The target is gamma-glutamylcyclotransferase from Bacillales.

Target sequence: MKRSILYAAYGSNMSMRQMTSCCNIAMIVGCGVIENYELEFYSLATITKCPGLNVPIVLWRISESEVINLDYYEGVSKGLYRKETLTVTLQDGKRVRAMVYVMNLKSEMLYSPSPVYYCSILEGYKENGIEVKPLAIAAIKAGARFQSNEGKDTF

Starting binder sequence: MKKLKDLSDEELVAFALFIIFKEFGFSKEERKKFTKIYLSKKERELVKKMFNEDMDYFFKFLKED

Here is the predicted structure of the unmutated complex.
Amino acid sequence: MKRSILYAAYGSNMSMRQMTSCCNIAMIVGCGVIENYELEFYSLATITKCPGLNVPIVLWRISESEVINLDYYEGVSKGLYRKETLTVTLQDGKRVRAMVYVMNLKSEMLYSPSPVYYCSILEGYKENGIEVKPLAIAAIKAGARFQSNEGKDTF
Amino acid sequence: MKKLKDLSDEELVAFALFIIFKEFGFSKEERKKFTKIYLSKKERELVKKMFNEDMDYFFKFLKED
């Protein structure tokens, strides 16, 4: 019996191009948000609980074998990311439970994503018609902390 | 002076990349090549404008209480 898994992507796997490189039989279900979470950059993307904010996501249906591929890329066995099950609210208002990768934060300063990584996520936002504000603000906040450490202002 | 909440979507995208390019030390030629691949014409022009202006102008957005 074949089982499928719902996977919510908030990073580079929001784009078809990136997703098919790992999971070539993945099927898009729709777009939505994870409520009461905030997108943040610690070089790589993660989400953290934050009442009142939303993280845009693309919801995929994938196979169990494709989860194995994703776990490898996300460094689950090395403790970089862990898998969680979170509620996603789709654009039509339907709420579903989906697998999400969340970074295991150890020593936490925000840190800018690379230009290539940031634009891989932006590609996913643009191709799915997702408002860029959560992505751009997350990147700006990460860069502001770096700029503030070199400049005269606090963060 | 502008606050982050007052920026258009194109301005937000451009400003995020402006910060990232400065952090990673992208040259003018590297930025031109890179933005041609990933940004709209309007977003590219905004990035160019931000690099042509004083860096202190954009730090004002980050100092708002």

Every structure here is modelled, and every binding outcome is a prediction drawn from those models rather than a measurement.

With F34→Y + Y38→F, the binder's hold on the target is predicted to loosen. The substitutions effectively move a hydroxyl along the binder's second helix. F34 rests against the target's P115, V116 and C119, whereas Y34 keeps only V116. F38 retains target C119 and adds contacts with E123 and K126. A polar tip at position 34 may suit this nonpolar patch poorly, but either substitution could be responsible. The starting design remains the current lead.

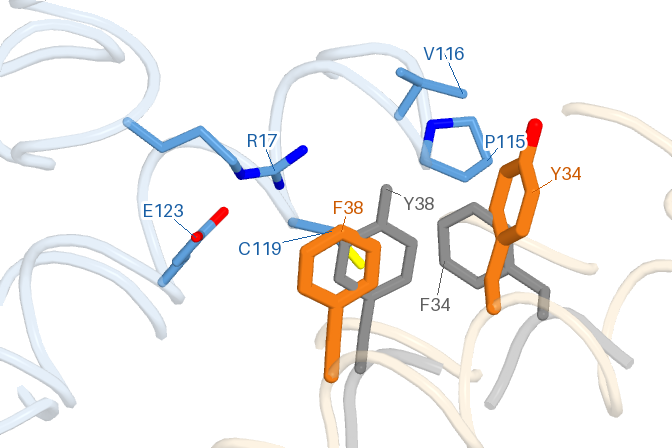
Y38→F and F34→Y near target P115, V116, C119 and E123, with old side chains gray, new ones orange and target residues blue. Each close-up shows one of several predicted models, with close polar atoms joined by dashes; the text goes by what most predictions agree on, which may be fewer bonds.

L12→I + Y38→A seems to hurt predicted binding badly. Binder I12 keeps the leucine's contact with target K133 and adds A136, I137 and I140, while A38 still reaches target C119. The contacts do not explain the decline, though losing an aromatic ring may weaken the binder's own packing. Neither substitution is kept.

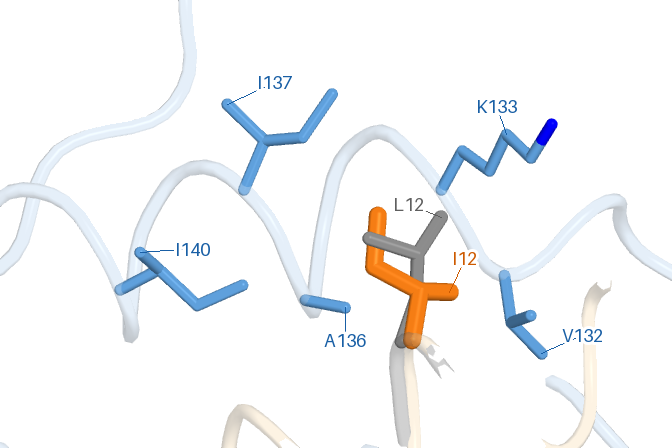
L12→I beside target K133, A136, I137 and I140.

With I20→S + F24→Y in place, the binder is expected to bind better. Binder S20 gives up the isoleucine's contact with target Y118 but hydrogen-bonds to the backbone of P113. Binder Y24 extends the phenylalanine's reach from target P113, S114 and P115 to Y111 and S112, and hydrogen-bonds to the backbone of S112 and S114. The binder also shifts, and its D9 forms a salt bridge with target K133. Loops leave backbone groups available for hydrogen bonding, which may be why the hydroxyls suit this one. This candidate becomes the current lead.

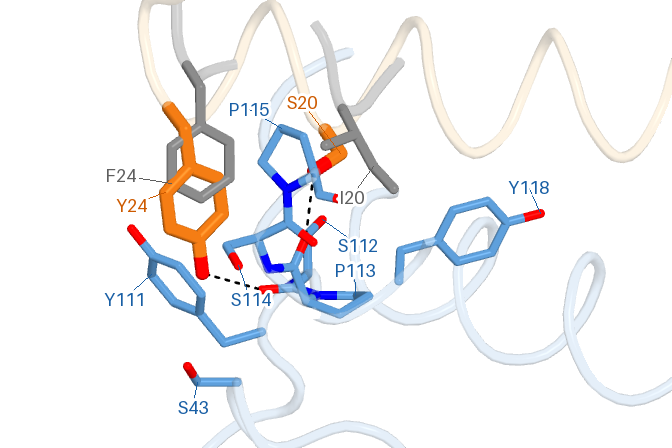
F24→Y and I20→S along target Y111 to P115, with S43 and Y118.

For F26→Y + L62→I, predicted binding holds about steady. Either ring at binder position 26 meets target P115, and either aliphatic side chain at 62 meets target A144 and Q147. These conservative exchanges preserve the same partners, and the current lead stands.

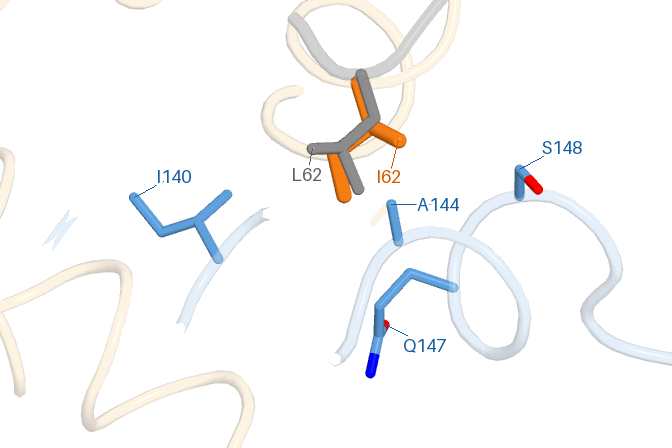
L62→I near target I140, A144 and Q147.

Given L17→Y + F34→Y, the modelled hold loosens sharply. No reliable bound arrangement emerges, so the new contacts cannot be read. In the current lead, binder L17 lies against target P115, Y118 and C119, and binder F34 shares part of that patch. Two larger, more polar side chains may crowd it. Both are discarded.

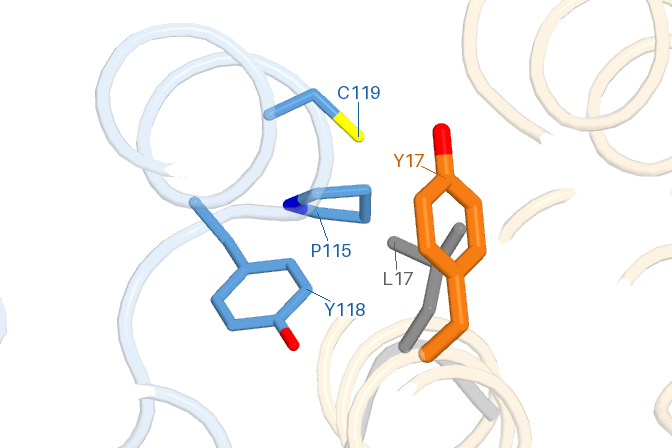
L17→Y with target P115, Y118 and C119.

L4→R + Y24→F appears to do severe harm to predicted binding. Binder L4 touches target I140, but R4 only grazes K141, a residue of like charge. Binder F24 covers the same target residues as the tyrosine, yet cannot hydrogen-bond to the backbone of S112 and S114. This supports a role for the hydroxyl, although the lost leucine contact may also count. The current lead is unchanged.

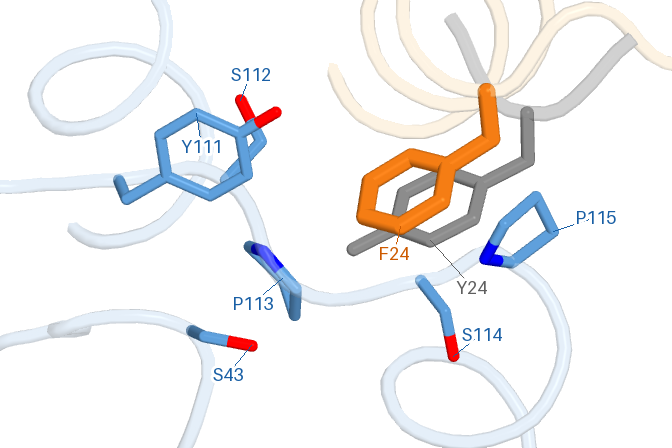
Y24→F beside target S43 and Y111 to P115.

Carrying A16→L + F34→R, the binder is expected to bind far worse, and the model cannot place it with confidence. Binder A16 nestles among target Y118, A136 and I140, where leucine may be too bulky. Arginine at 34 would bring a charge to the target's largely nonpolar P115, V116 and C119. Either could disrupt the complex, and neither is retained.

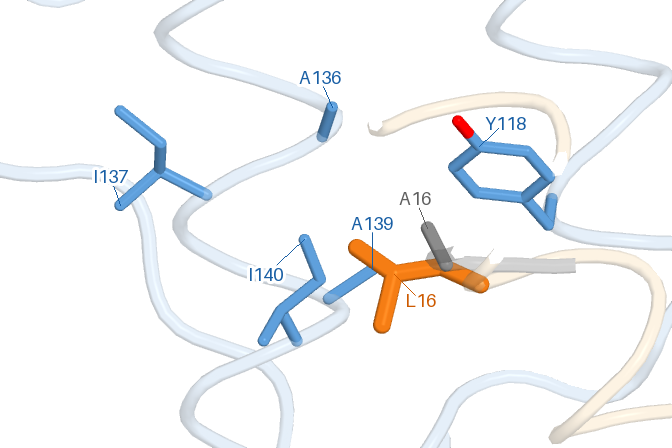
A16→L, laid onto the earlier design's pose, among target Y118, A136, A139 and I140.

The result for V13→W + F26→M is that predicted binding deteriorates greatly. Again there is no dependable pose. Binder V13 fits against target L122 and V132, a space that may not accommodate tryptophan, while methionine removes the ring that binder F26 presents to target P115. The candidate is set aside.

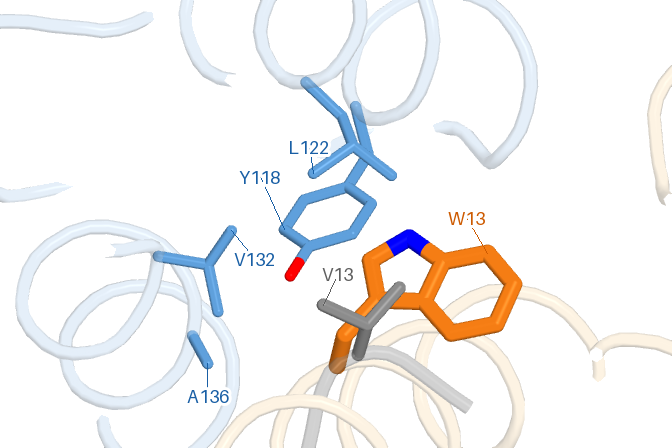
V13→W near target Y118, L122, V132 and A136.

If F15→H + E43→D is introduced, the predicted grip weakens greatly. Binder H15 still touches target I140, and D43 preserves the salt bridge to target K126. Elsewhere, binder V13 gains target Y118 and binder Y38 loses target C119. These small differences hardly account for the drop, though polar histidine may be a poorer partner for isoleucine than phenylalanine is. The current lead stays.

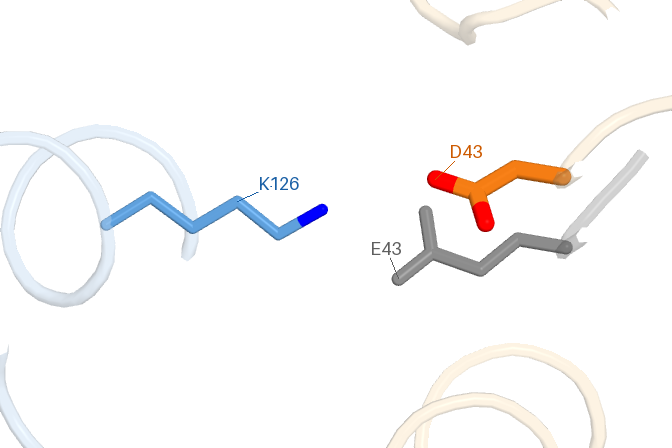
E43→D with target K126.

A16→D + E23→V looks roughly neutral for predicted binding. Binder D16 loses target I140 but gains A139 and a hydrogen bond to Y118, which may offset the cost of placing a charge there. Binder V23 stays against target Y111 and F146, but lacks the glutamate's hydrogen bond to S112 and salt bridge with R145. Gains and losses may cancel, and the pair is not adopted.

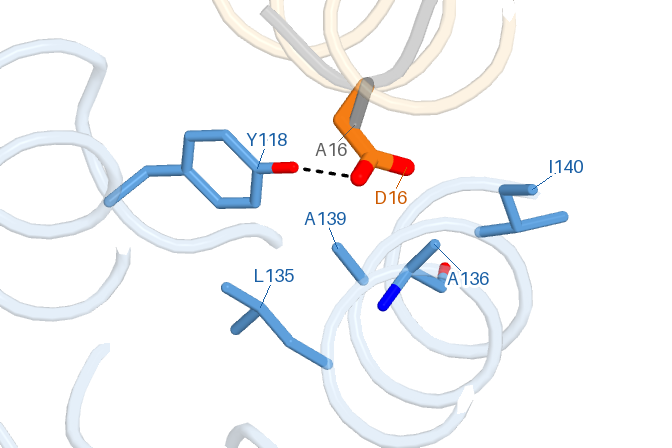
A16→D among target Y118, A136, A139 and I140.

With D9→M + E43→T, the binder is expected to bind less well. Binder M9 touches target V132 and K133 and avoids the aspartate's repulsion with E131, but forfeits the salt bridge to K133. Binder T43 loses the salt bridge to target K126, and binder A16 slips from target A136 and I140. Removing both charge pairs plausibly loosens this end of the interface, so the current lead keeps its acidic residues.

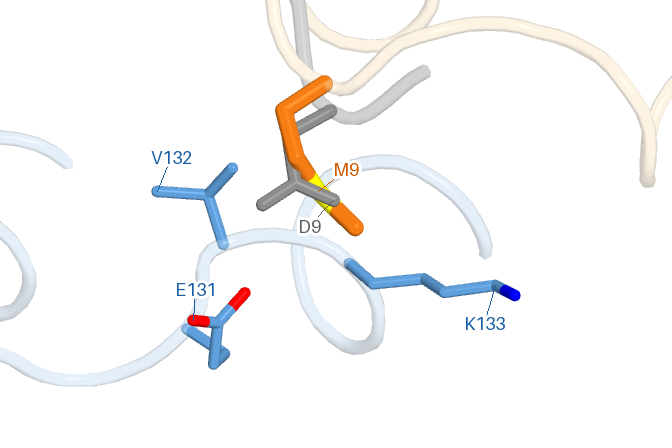
D9→M beside target E131, V132 and K133.

In the case of K22→R + L62→V, computed binding changes little. Binder R22 trades the lysine's salt bridge with target E150 for contact with F155, and the shorter V62 withdraws from target A144 and Q147. Neither original interaction appears essential, but the substitutions offer no advantage and are dropped.

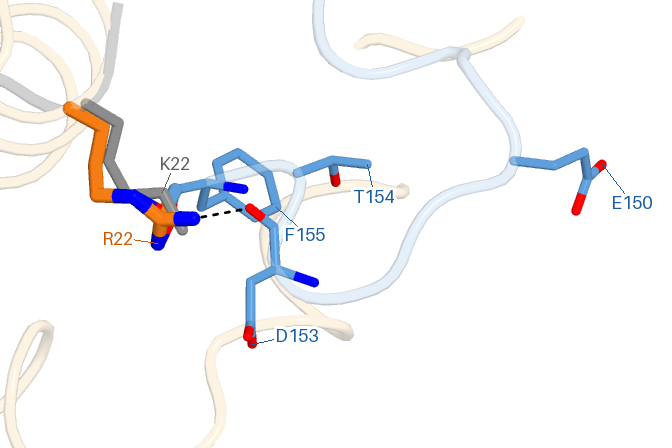
K22→R near target E150, D153, T154 and F155.

When Y24→G + L62→F is present, the hold is predicted to slacken drastically, and no credible complex forms in the model. Glycine removes the ring and hydroxyl that binder Y24 lays along target Y111 to P115, and it tends to destabilize helices. That is the likelier cause, although phenylalanine at 62 could also crowd target A144. The current lead is retained.

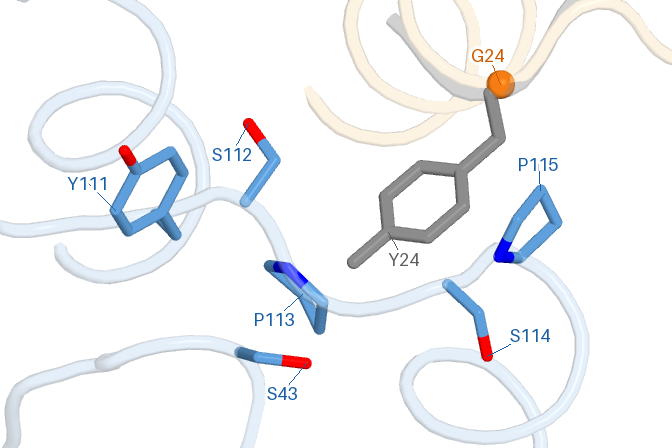
Y24→G by target S43 and Y111 to P115.

A16→Q + K22→F seems to damage predicted binding heavily. Binder Q16 touches target Y118, A139 and I140 but loses A136, while F22 gives up the salt bridge to target E150 and finds no lasting partner. The pose shifts, costing binder E23 its contact with target Y111 and binder Y24 its packing against S112. Glutamine, longer than the tolerated aspartate, may push the helix out of place. Neither substitution goes forward.

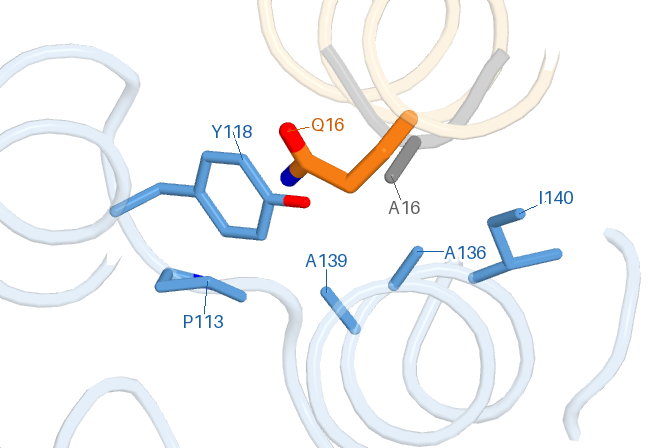
A16→Q among target P113, Y118, A136, A139 and I140.

With E23→N + F34→V in place, the model suggests better binding. Binder N23 gives up the salt bridge to target R145 and contact with F146, but keeps a hydrogen bond to S112 and adds a backbone hydrogen bond with Y111. Binder V34 only brushes target V116 and C119, and binder V13 gains a backbone hydrogen bond with target Y118. A short, neutral amide may fit the loop better, or the smaller residue at 34 may let the binder settle. This candidate becomes the current lead.

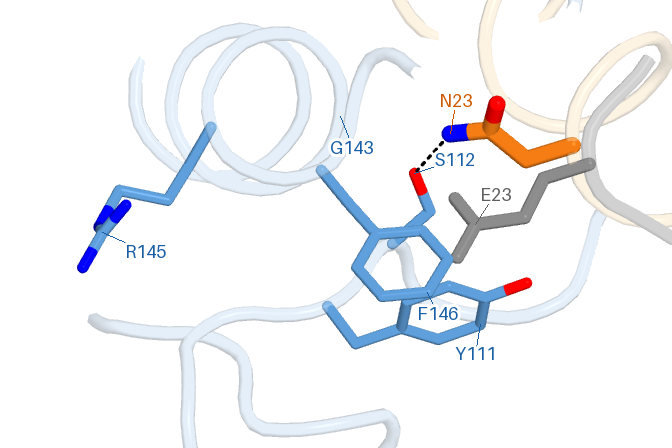
E23→N near target Y111, S112, R145 and F146.

For F26→Y + K63→I, predicted binding stays essentially level. Binder Y26 meets target P115 just as phenylalanine does. Binder K63 has no stable target partner, and I63 makes only glancing contact with target I140 and A144, apparently too little to matter. The current lead stands.

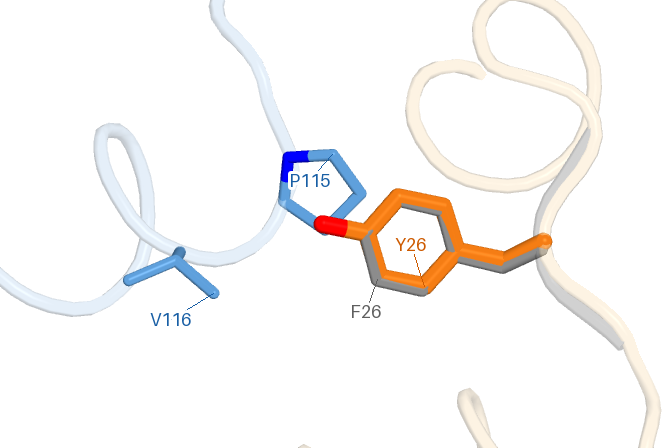
F26→Y beside target P115 and V116.

With S8→T + M50→L, the binder's hold is expected to remain much the same. Neither position engages the target consistently, before or after. Binder V13 loses its backbone hydrogen bond with target Y118 at no evident cost, suggesting that this bond is dispensable. The substitutions are not kept.

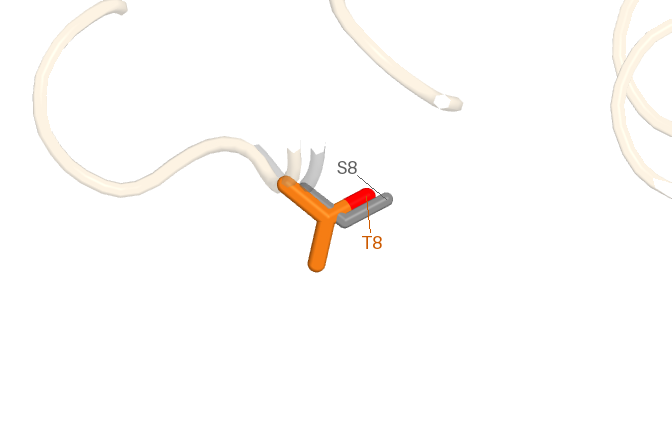
S8→T, with no target residue close enough to be drawn.

The best design overall carries I20→S + E23→N + F24→Y + F34→V. It has a confidently modelled interface and is predicted to bind far better than the starting design.

Final binder sequence: MKKLKDLSDEELVAFALFISFKNYGFSKEERKKVTKIYLSKKERELVKKMFNEDMDYFFKFLKED

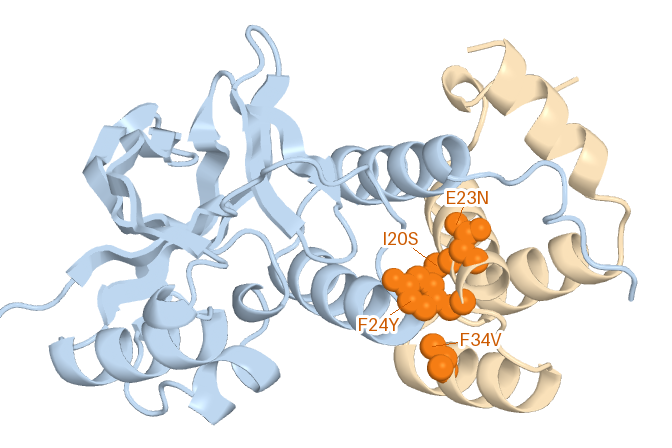
The whole final complex, with the target pale blue, the binder pale orange and side chains that differ from the start as orange spheres.

The predictions favor a binder whose first helix offers hydrogen bonds to the target's Y111 to P113 loop and nonpolar side chains to the neighboring helices. At the loop, they favor serine at binder position 20, asparagine at 23 and tyrosine at 24, which in the final model also hydrogen-bonds to target S43. Both candidates that remove this tyrosine fare far worse.

Along the target's helices, the predictions favor keeping binder V13 against L122 and V132, L17 against P115, Y118 and C119, and F15 against I140. Binder position 16 appears to need a short side chain, either alanine or an aspartate that can bond to target Y118. Valine suffices at binder position 34, Y38 covers target C119, and acidic residues at 9 and 43 are worth retaining near the target's lysines. Conservative changes at binder positions 8, 26, 50 and 62 matter little.

The predictions argue against added bulk at binder positions 13, 16 and 17, and against large polar side chains at 34. Because every candidate pairs two substitutions, these preferences for individual positions remain inferences.